The starting design is a nanobody set against a mostly helical surface of a MazG-like family protein from an unclassified Streptomyces. No experimental measurements enter here: every structure and binding effect is a computational prediction.

Target sequence: MSEQNDQSPELWSGIDELCTWVEAGQPFGGREGLLLGMLKLSEEVGEVAEAVIGATGQNQRKGVTHTWDDVQAELCDVVITALVALRMLTPDTQEVFTRHLARVMERSLGPSAVVHPQDLPTPRGVGEVR

Starting nanobody, numbered sequentially like the target: DVQLVESGGGLVQAGGSLGLSCAASGTIHRLSIMGWYRQAPGKQREMVATSIADVATEYADSAKGRFTISRDNAKNTVYLQMNSLKPEDTAVYYCNYRYLDKGWKLLYYWGQGTQVTVSS

Co-folded model of the target and the binder:
Amino acid sequence: MSEQNDQSPELWSGIDELCTWVEAGQPFGGREGLLLGMLKLSEEVGEVAEAVIGATGQNQRKGVTHTWDDVQAELCDVVITALVALRMLTPDTQEVFTRHLARVMERSLGPSAVVHPQDLPTPRGVGEVR
Amino acid sequence: DVQLVESGGGLVQAGGSLGLSCAASGTIHRLSIMGWYRQAPGKQREMVATSIADVATEYADSAKGRFTISRDNAKNTVYLQMNSLKPEDTAVYYCNYRYLDKGWKLLYYWGQGTQVTVSS
Repeated sequence: MSEQNDQSPELWSGIDELCTWVEAGQPFGGREGLLLGMLKLSEEVGEVAEAVIGATGQNQRKGVTHTWDDVQAELCDVVITALVALRMLTPDTQEVFTRHLARVMERSLGPSAVVHPQDLPTPRGVGEVR
Repeated sequence: DVQLVESGGGLVQAGGSLGLSCAASGTIHRLSIMGWYRQAPGKQREMVATSIADVATEYADSAKGRFTISRDNAKNTVYLQMNSLKPEDTAVYYCNYRYLDKGWKLLYYWGQGTQVTVSS
């Protein structure tokens, strides 16, 4: 009974532990922890871009320097850091995130979704290809 | 791993100005927070001004309009220009560096401090 409500205990408890660790022992308030988290997030987004460039060999001077597993790891870092920052803003991180995801899904996949460009009608009288 | 050395403190008359500098050495990241804190005798250390990377600044209410923080990443140095000084500004001023690295290690360093004394 006690563990039935925590469907992803390692994810959300891990986010909580990281947030607690960043905030604990600091001589300044939670605002400074949030700012440090935001700077970390900014750096990690740059690391995703670096990993993609490295995996595709787009930097001709350096060639291929990364794997697609490296890209996956950097994306995970971005997600983790964003969730820690969200946890600094609300104790209800899982609820806020999942509710927001549901809103995004409704806008993109639900009955009121934006019409996908390939679903737009072809103008009448124009030569049509399927 | 990071060392911070403050300079520029001294004795100044009320209404006067002082410029503090803090030179950082070691592994210094641009996406870090550097700032100035101060501690008067018998008081807790308090924030005076911070530079959030090189893109934003924050000031304590007591410093707004009188103090200006700036940061020179080429020299790894942060400055505090203090104008219109008051006896209440008398304190030891400390430089601080904070960085949260990729591995979630909090790098957090203080300098040794520089004394600022404002006579009435």

The binder's CDR3 makes most of the contacts. Its L100 and W104 lie against target helices around V22 and K40, while its L106 and Y108 cover the target loop from Q26 to F28. Binder R98 forms a salt bridge with target E32, and binder K102 pairs with target E47, E74 and D77. From CDR1 and CDR2, L31 meets target E43, I33 and I52 rest near target L39, and E58 pairs with target R31. Every substitution below is in the binder, and each variant is built on and compared with the best design so far.

Do R98V and W104R together reduce the binder's predicted affinity for the target?

Result: Yes, greatly. These CDR3 substitutions remove the arginine that pairs with target E32 and put a charge where tryptophan lies against target L18, V22, K40, T81 and V84. Arginine plausibly suits that largely nonpolar pocket poorly, but the variant has no reliable pose, and the two effects cannot be separated.

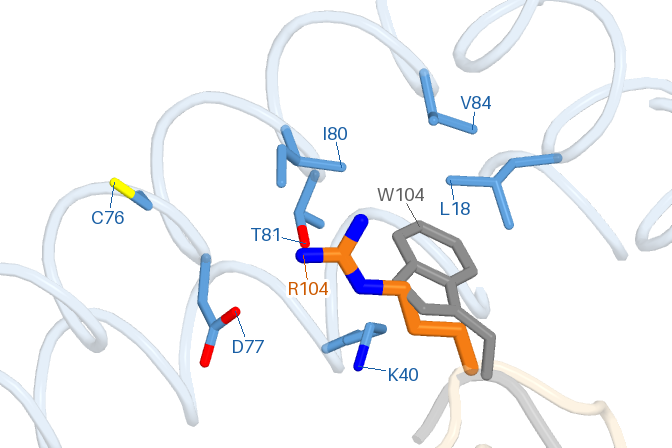
W104R is overlaid on the earlier pose near target L18, K40 and V84, with the old side chain gray, the new one orange and target residues blue. The close-ups each come from a single predicted structure, whose polar contacts are dashed; the text counts only contacts that most of the models share.

What is the net effect on predicted binding of H29S, L31F and L100Y?

Result: A net gain, and all three carry forward. In CDR1, S29 grazes target E43, where histidine had no lasting contact, and F31 extends leucine's contact with E43 to target L39 and S42. In CDR3, Y100 keeps target V22, L36 and K40 and adds G37. The larger rings may cover the helix more fully, though no single substitution can claim the gain.

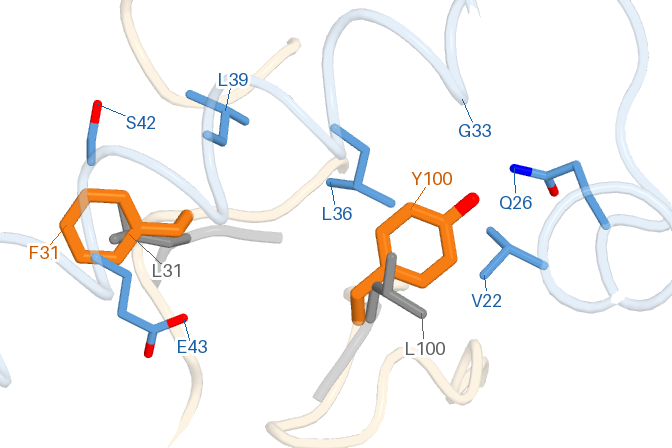
L100Y and L31F are shown with target V22, L36, L39, S42 and E43.

True or false: R98W is predicted to favor binding to the target.

Result: False; it is expected to disfavor binding. Tryptophan keeps arginine's contact with target F28 and adds P27, but gives up the salt bridge to E32. Binder Y100 also loses target G37. A broad, rigid ring may fit awkwardly between the target's loop and helix.

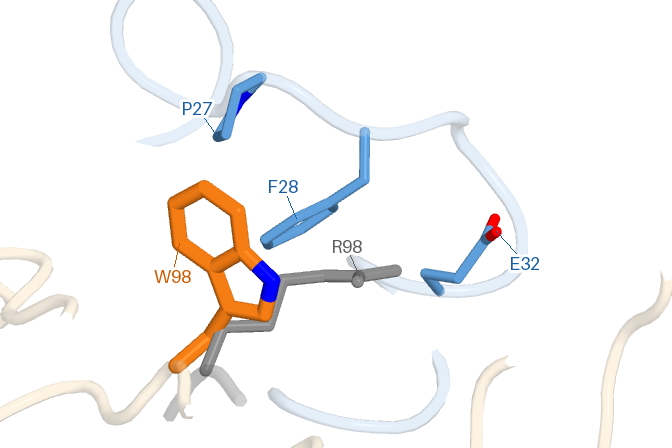
R98W is shown with target P27, F28 and E32.

Quick check on the prediction for Y100T with G103P: gain, loss or wash?

Result: A large loss, with no dependable model of the complex. Threonine is much shorter than the tyrosine that spans target V22, L36, G37 and K40. Glycine 103 only brushes target W21, but proline restricts the backbone and could distort CDR3 just before binder W104. Either change might be responsible.

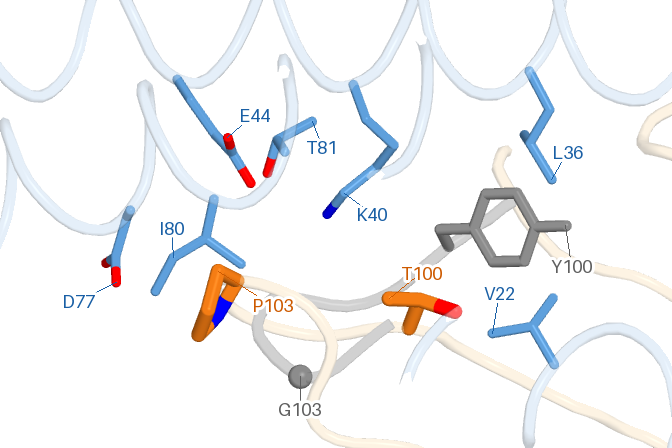
Y100T and G103P are shown with target V22, L36, K40 and D77.

Do R98Y, Y100D and Y108L reduce the binder's modelled affinity?

Result: Yes, they reduce it, and the binder shifts on the target. Y98 gives up the E32 salt bridge and lies against target Q26, P27, F28 and L36. D100 trades tyrosine's packing for a backbone hydrogen bond to target K40, while L108 keeps target P27 but loses F28. Aspartate seems ill suited to a nonpolar patch, although its share of the loss is unknown.

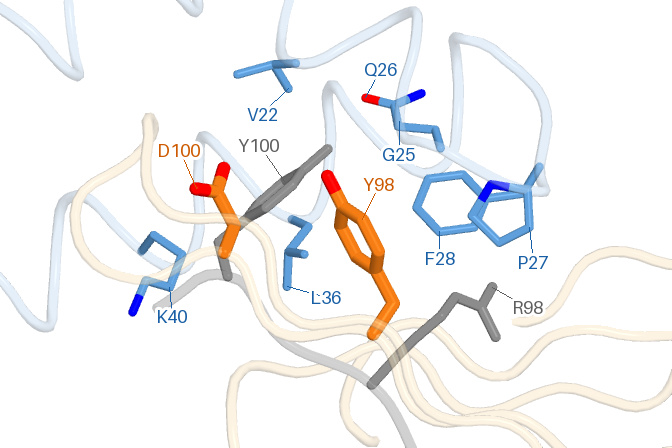
R98Y and Y100D are shown with target V22, P27, F28, L36 and K40.

How does modelled binding change overall with S32I?

Result: A large net loss. This CDR1 serine sits at the fringe of target L36 and L39, yet the more hydrophobic isoleucine makes no stable contact at all. Elsewhere, binder N96 loses target F28 and binder Y108 loses target P27. The branched side chain may disturb the binder's own loops.

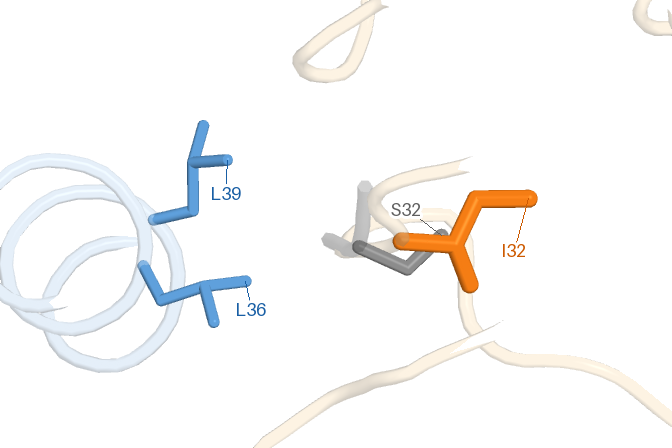
S32I is shown with target L36 and L39.

True or false: S32Y, N96L and Y100L together are expected to favor binding.

Result: False; predicted binding falls sharply. Y32 only skims target L39, and L96 in CDR3 touches target F28 just as asparagine does. L100 keeps target L36 and K40 but loses V22 and G37, while binder W104 loses target G37 and M88. Extra bulk at 32 and thinner packing at 100 are both plausible causes.

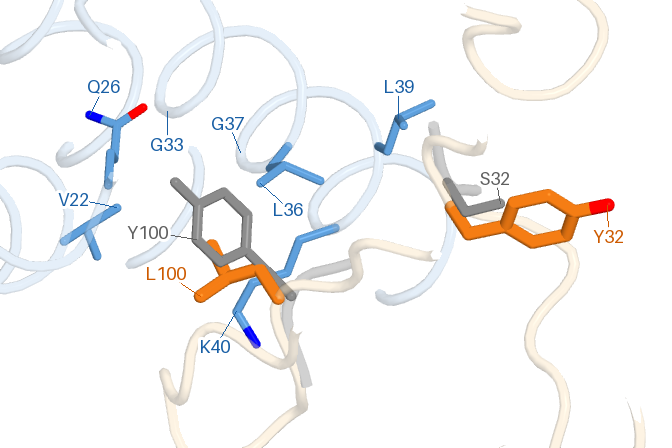
Y100L and S32Y are shown with target V22, L36, G37, L39 and K40.

Is W104I a predicted gain, a loss or a wash?

Result: A large loss, and the variant cannot be placed with confidence. In the best design so far, tryptophan reaches target V22, G37, K40, T81, V84 and M88. Isoleucine is hydrophobic too, so the pocket between these helices probably needs the size and flat shape of the indole ring as well.

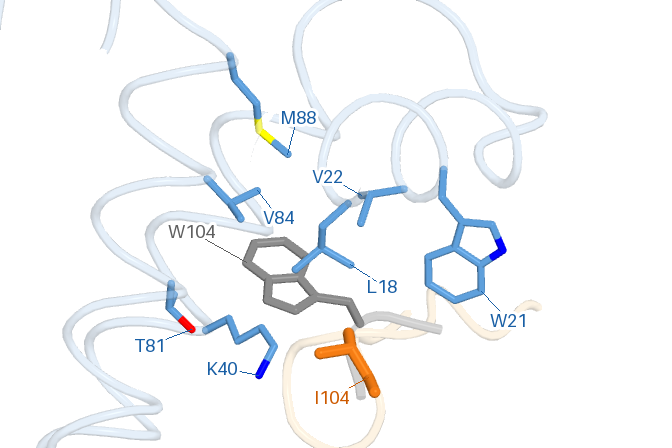
W104I is overlaid on the earlier pose among target V22, K40, T81, V84 and M88.

Do S32G, R98Y and Y108W lower the computed affinity?

Result: Yes, by a wide margin. The variant removes the serine beside target L36 and L39, replaces the arginine paired with target E32, and enlarges the ring on target P27 and F28. Two bigger rings might crowd that target loop, but with no trustworthy pose, the contacts cannot identify the cause.

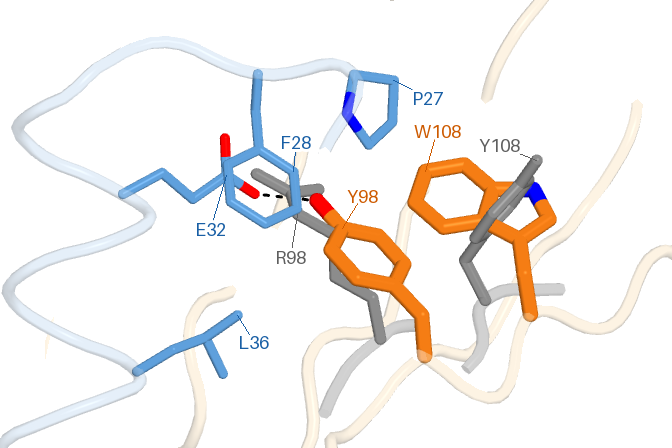
R98Y and Y108W are shown with target P27, F28, E32 and L36.

What is the net effect of L106I on predicted binding?

Result: A large net loss. Leucine at this CDR3 position lies across target Q26, P27 and F28, whereas isoleucine retains only P27. Binder N96 loses target F28 as well. The two side chains are isomers, which suggests that shape is decisive: branching nearer the backbone seems to leave less of the loop covered.

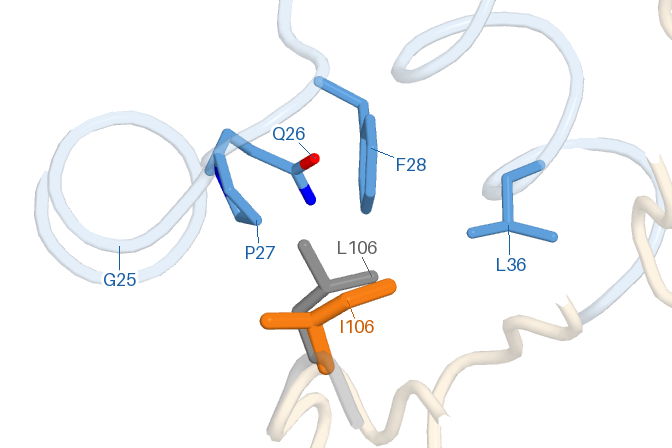
L106I is shown with target Q26, P27 and F28.

True or false: S32G alone would favor binding in the model.

Result: False; it is predicted to weaken binding. Glycine keeps only a faint contact with target L39 and none with L36, and binder Y37 and N96 lose target F28. Since both isoleucine and glycine do worse, serine may help hold CDR1 in shape, a role its slight target contacts would not reveal.

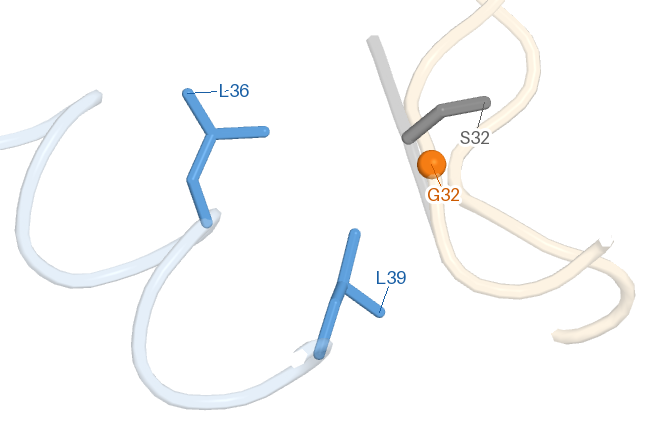
S32G is shown with target L36 and L39.

Gain, loss or wash: what is the prediction for W104F?

Result: A large loss. Phenylalanine stays in the pocket, touching target L18, V22, K40, T81 and V84, but it misses G37 and M88, which tryptophan reaches. Aromatic character alone appears insufficient, and the larger double ring probably fills the space better.

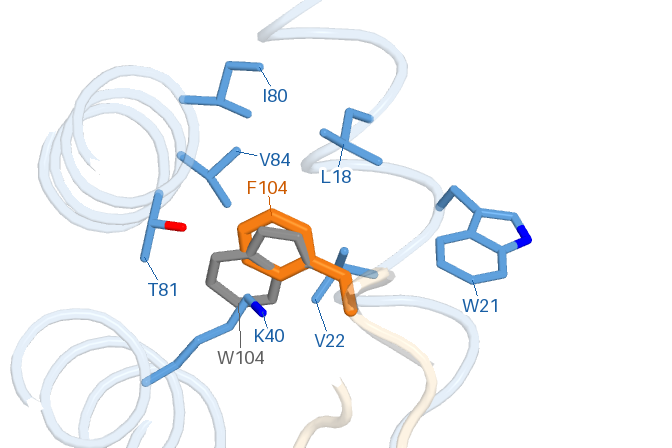
W104F is shown with target L18, V22, K40, T81 and V84.

Do I52N and R98W together reduce the expected affinity?

Result: Yes, steeply, and no convincing pose emerges. In CDR2, polar asparagine replaces an isoleucine that rests on target L35, while tryptophan again displaces the arginine at target F28 and E32. R98W alone causes a smaller setback, so losing the nonpolar side chain at 52 probably adds to the damage.

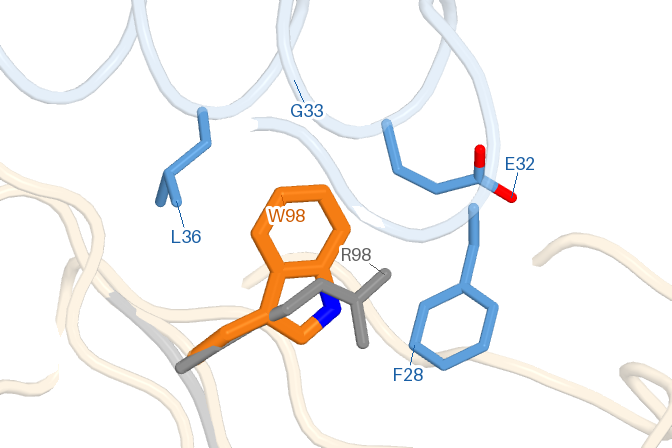
R98W is shown with target F28, E32, G33 and L36.

What is the net effect on computed binding of R30K with V55I?

Result: A net gain, and both are kept. In CDR1, neither arginine nor lysine at 30 holds a target contact. In CDR2, valine at 55 has none either, while the longer isoleucine just reaches target L39. That light touch may help, but the contacts do little to explain the gain or apportion it.

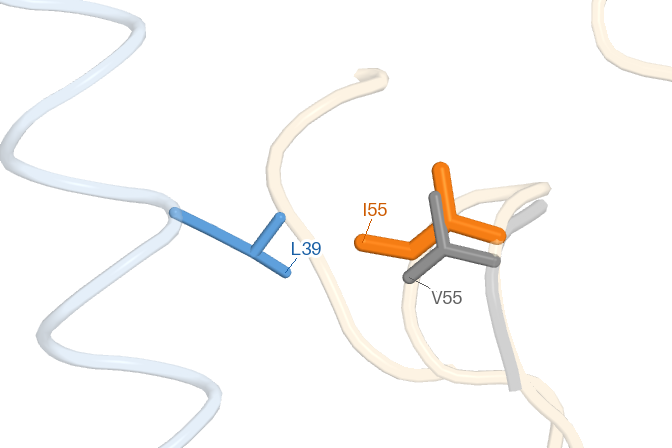
V55I is shown with target L39.

True or false: F31S is predicted to favor binding.

Result: False; it is expected to disfavor binding. Serine still meets target L39 and E43 but loses S42, which phenylalanine covers. The ring's broad surface seems to suit this stretch of helix better than a small polar group, even beside a glutamate.

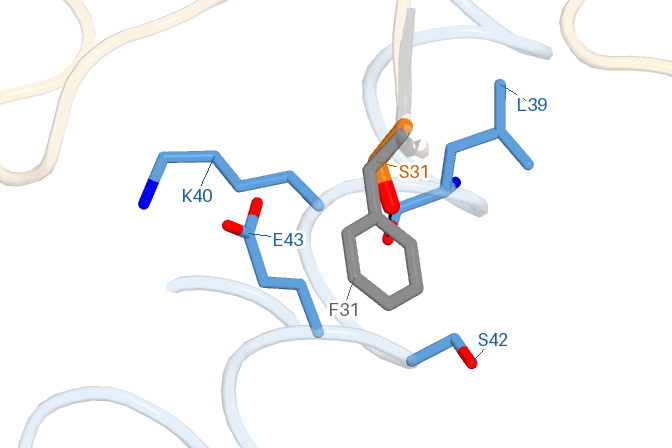
F31S is shown with target L39, S42 and E43.

Does the model call R98M a gain, a loss or a wash?

Result: A gain, and it is retained. Methionine gives up the salt bridge to target E32 but packs against that residue, keeps F28 and adds L36. Binder Y99 regains a hydrogen bond to target E43, while binder T50 loses one to E32. Tryptophan also breaks the salt bridge and does worse, so a slim, flexible, nonpolar chain may simply fit this space better than either a charged group or a bulky ring.

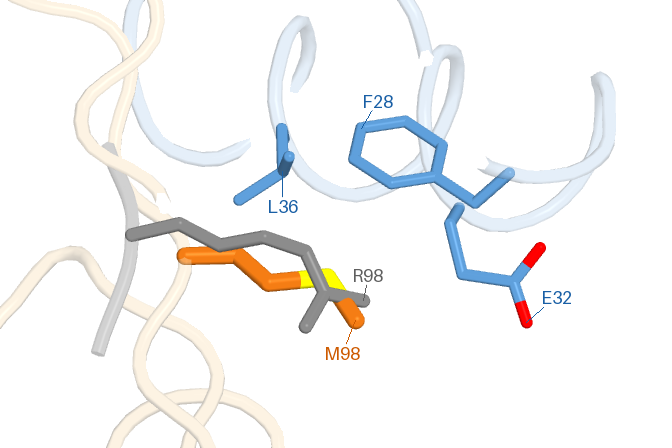
R98M is shown with target F28, E32 and L36.

The best design overall carries H29S, R30K, L31F, V55I, R98M and L100Y. It has a confidently modelled interface and is predicted to bind far better than the starting design.

Final sequence: DVQLVESGGGLVQAGGSLGLSCAASGTISKFSIMGWYRQAPGKQREMVATSIADIATEYADSAKGRFTISRDNAKNTVYLQMNSLKPEDTAVYYCNYMYYDKGWKLLYYWGQGTQVTVSS

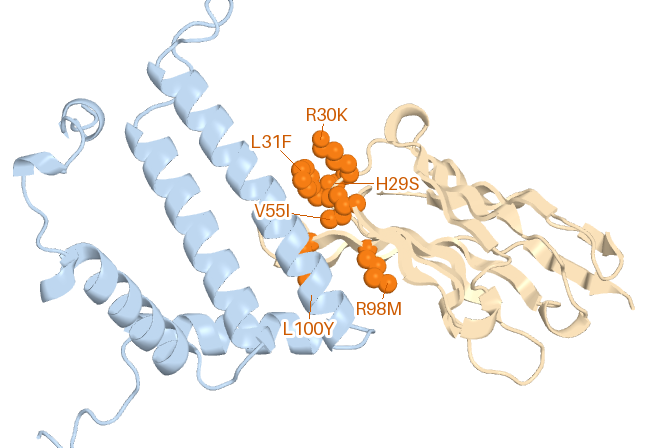
The whole final complex is shown with the target pale blue, the binder pale orange and the side chains that differ from the start as orange spheres.

For this target, the predictions favor a closely fitted, largely nonpolar CDR3. They favor tryptophan at 104 in the pocket around target V22, K40, T81 and V84, leucine at 106 on target P27 and F28, and methionine at 98 between target F28, E32 and L36. Tyrosine at 100, over target V22 and L36, also appears preferred, though it changes only in combinations. Outside CDR3, they favor phenylalanine over serine at 31, serine at 32, and probably a nonpolar side chain at 52.

Polar contacts complete the modelled interface: binder K102 with target E47, E74 and D77, binder E58 with target R31, and binder Y99 with target E43. These binder residues are never varied, so their importance is untested.

The predictions argue against a smaller side chain at 104, isoleucine at 106, a bulky ring at 98, and either enlarging or removing the side chain at 32. On this surface they reward the right shape more consistently than added hydrophobicity.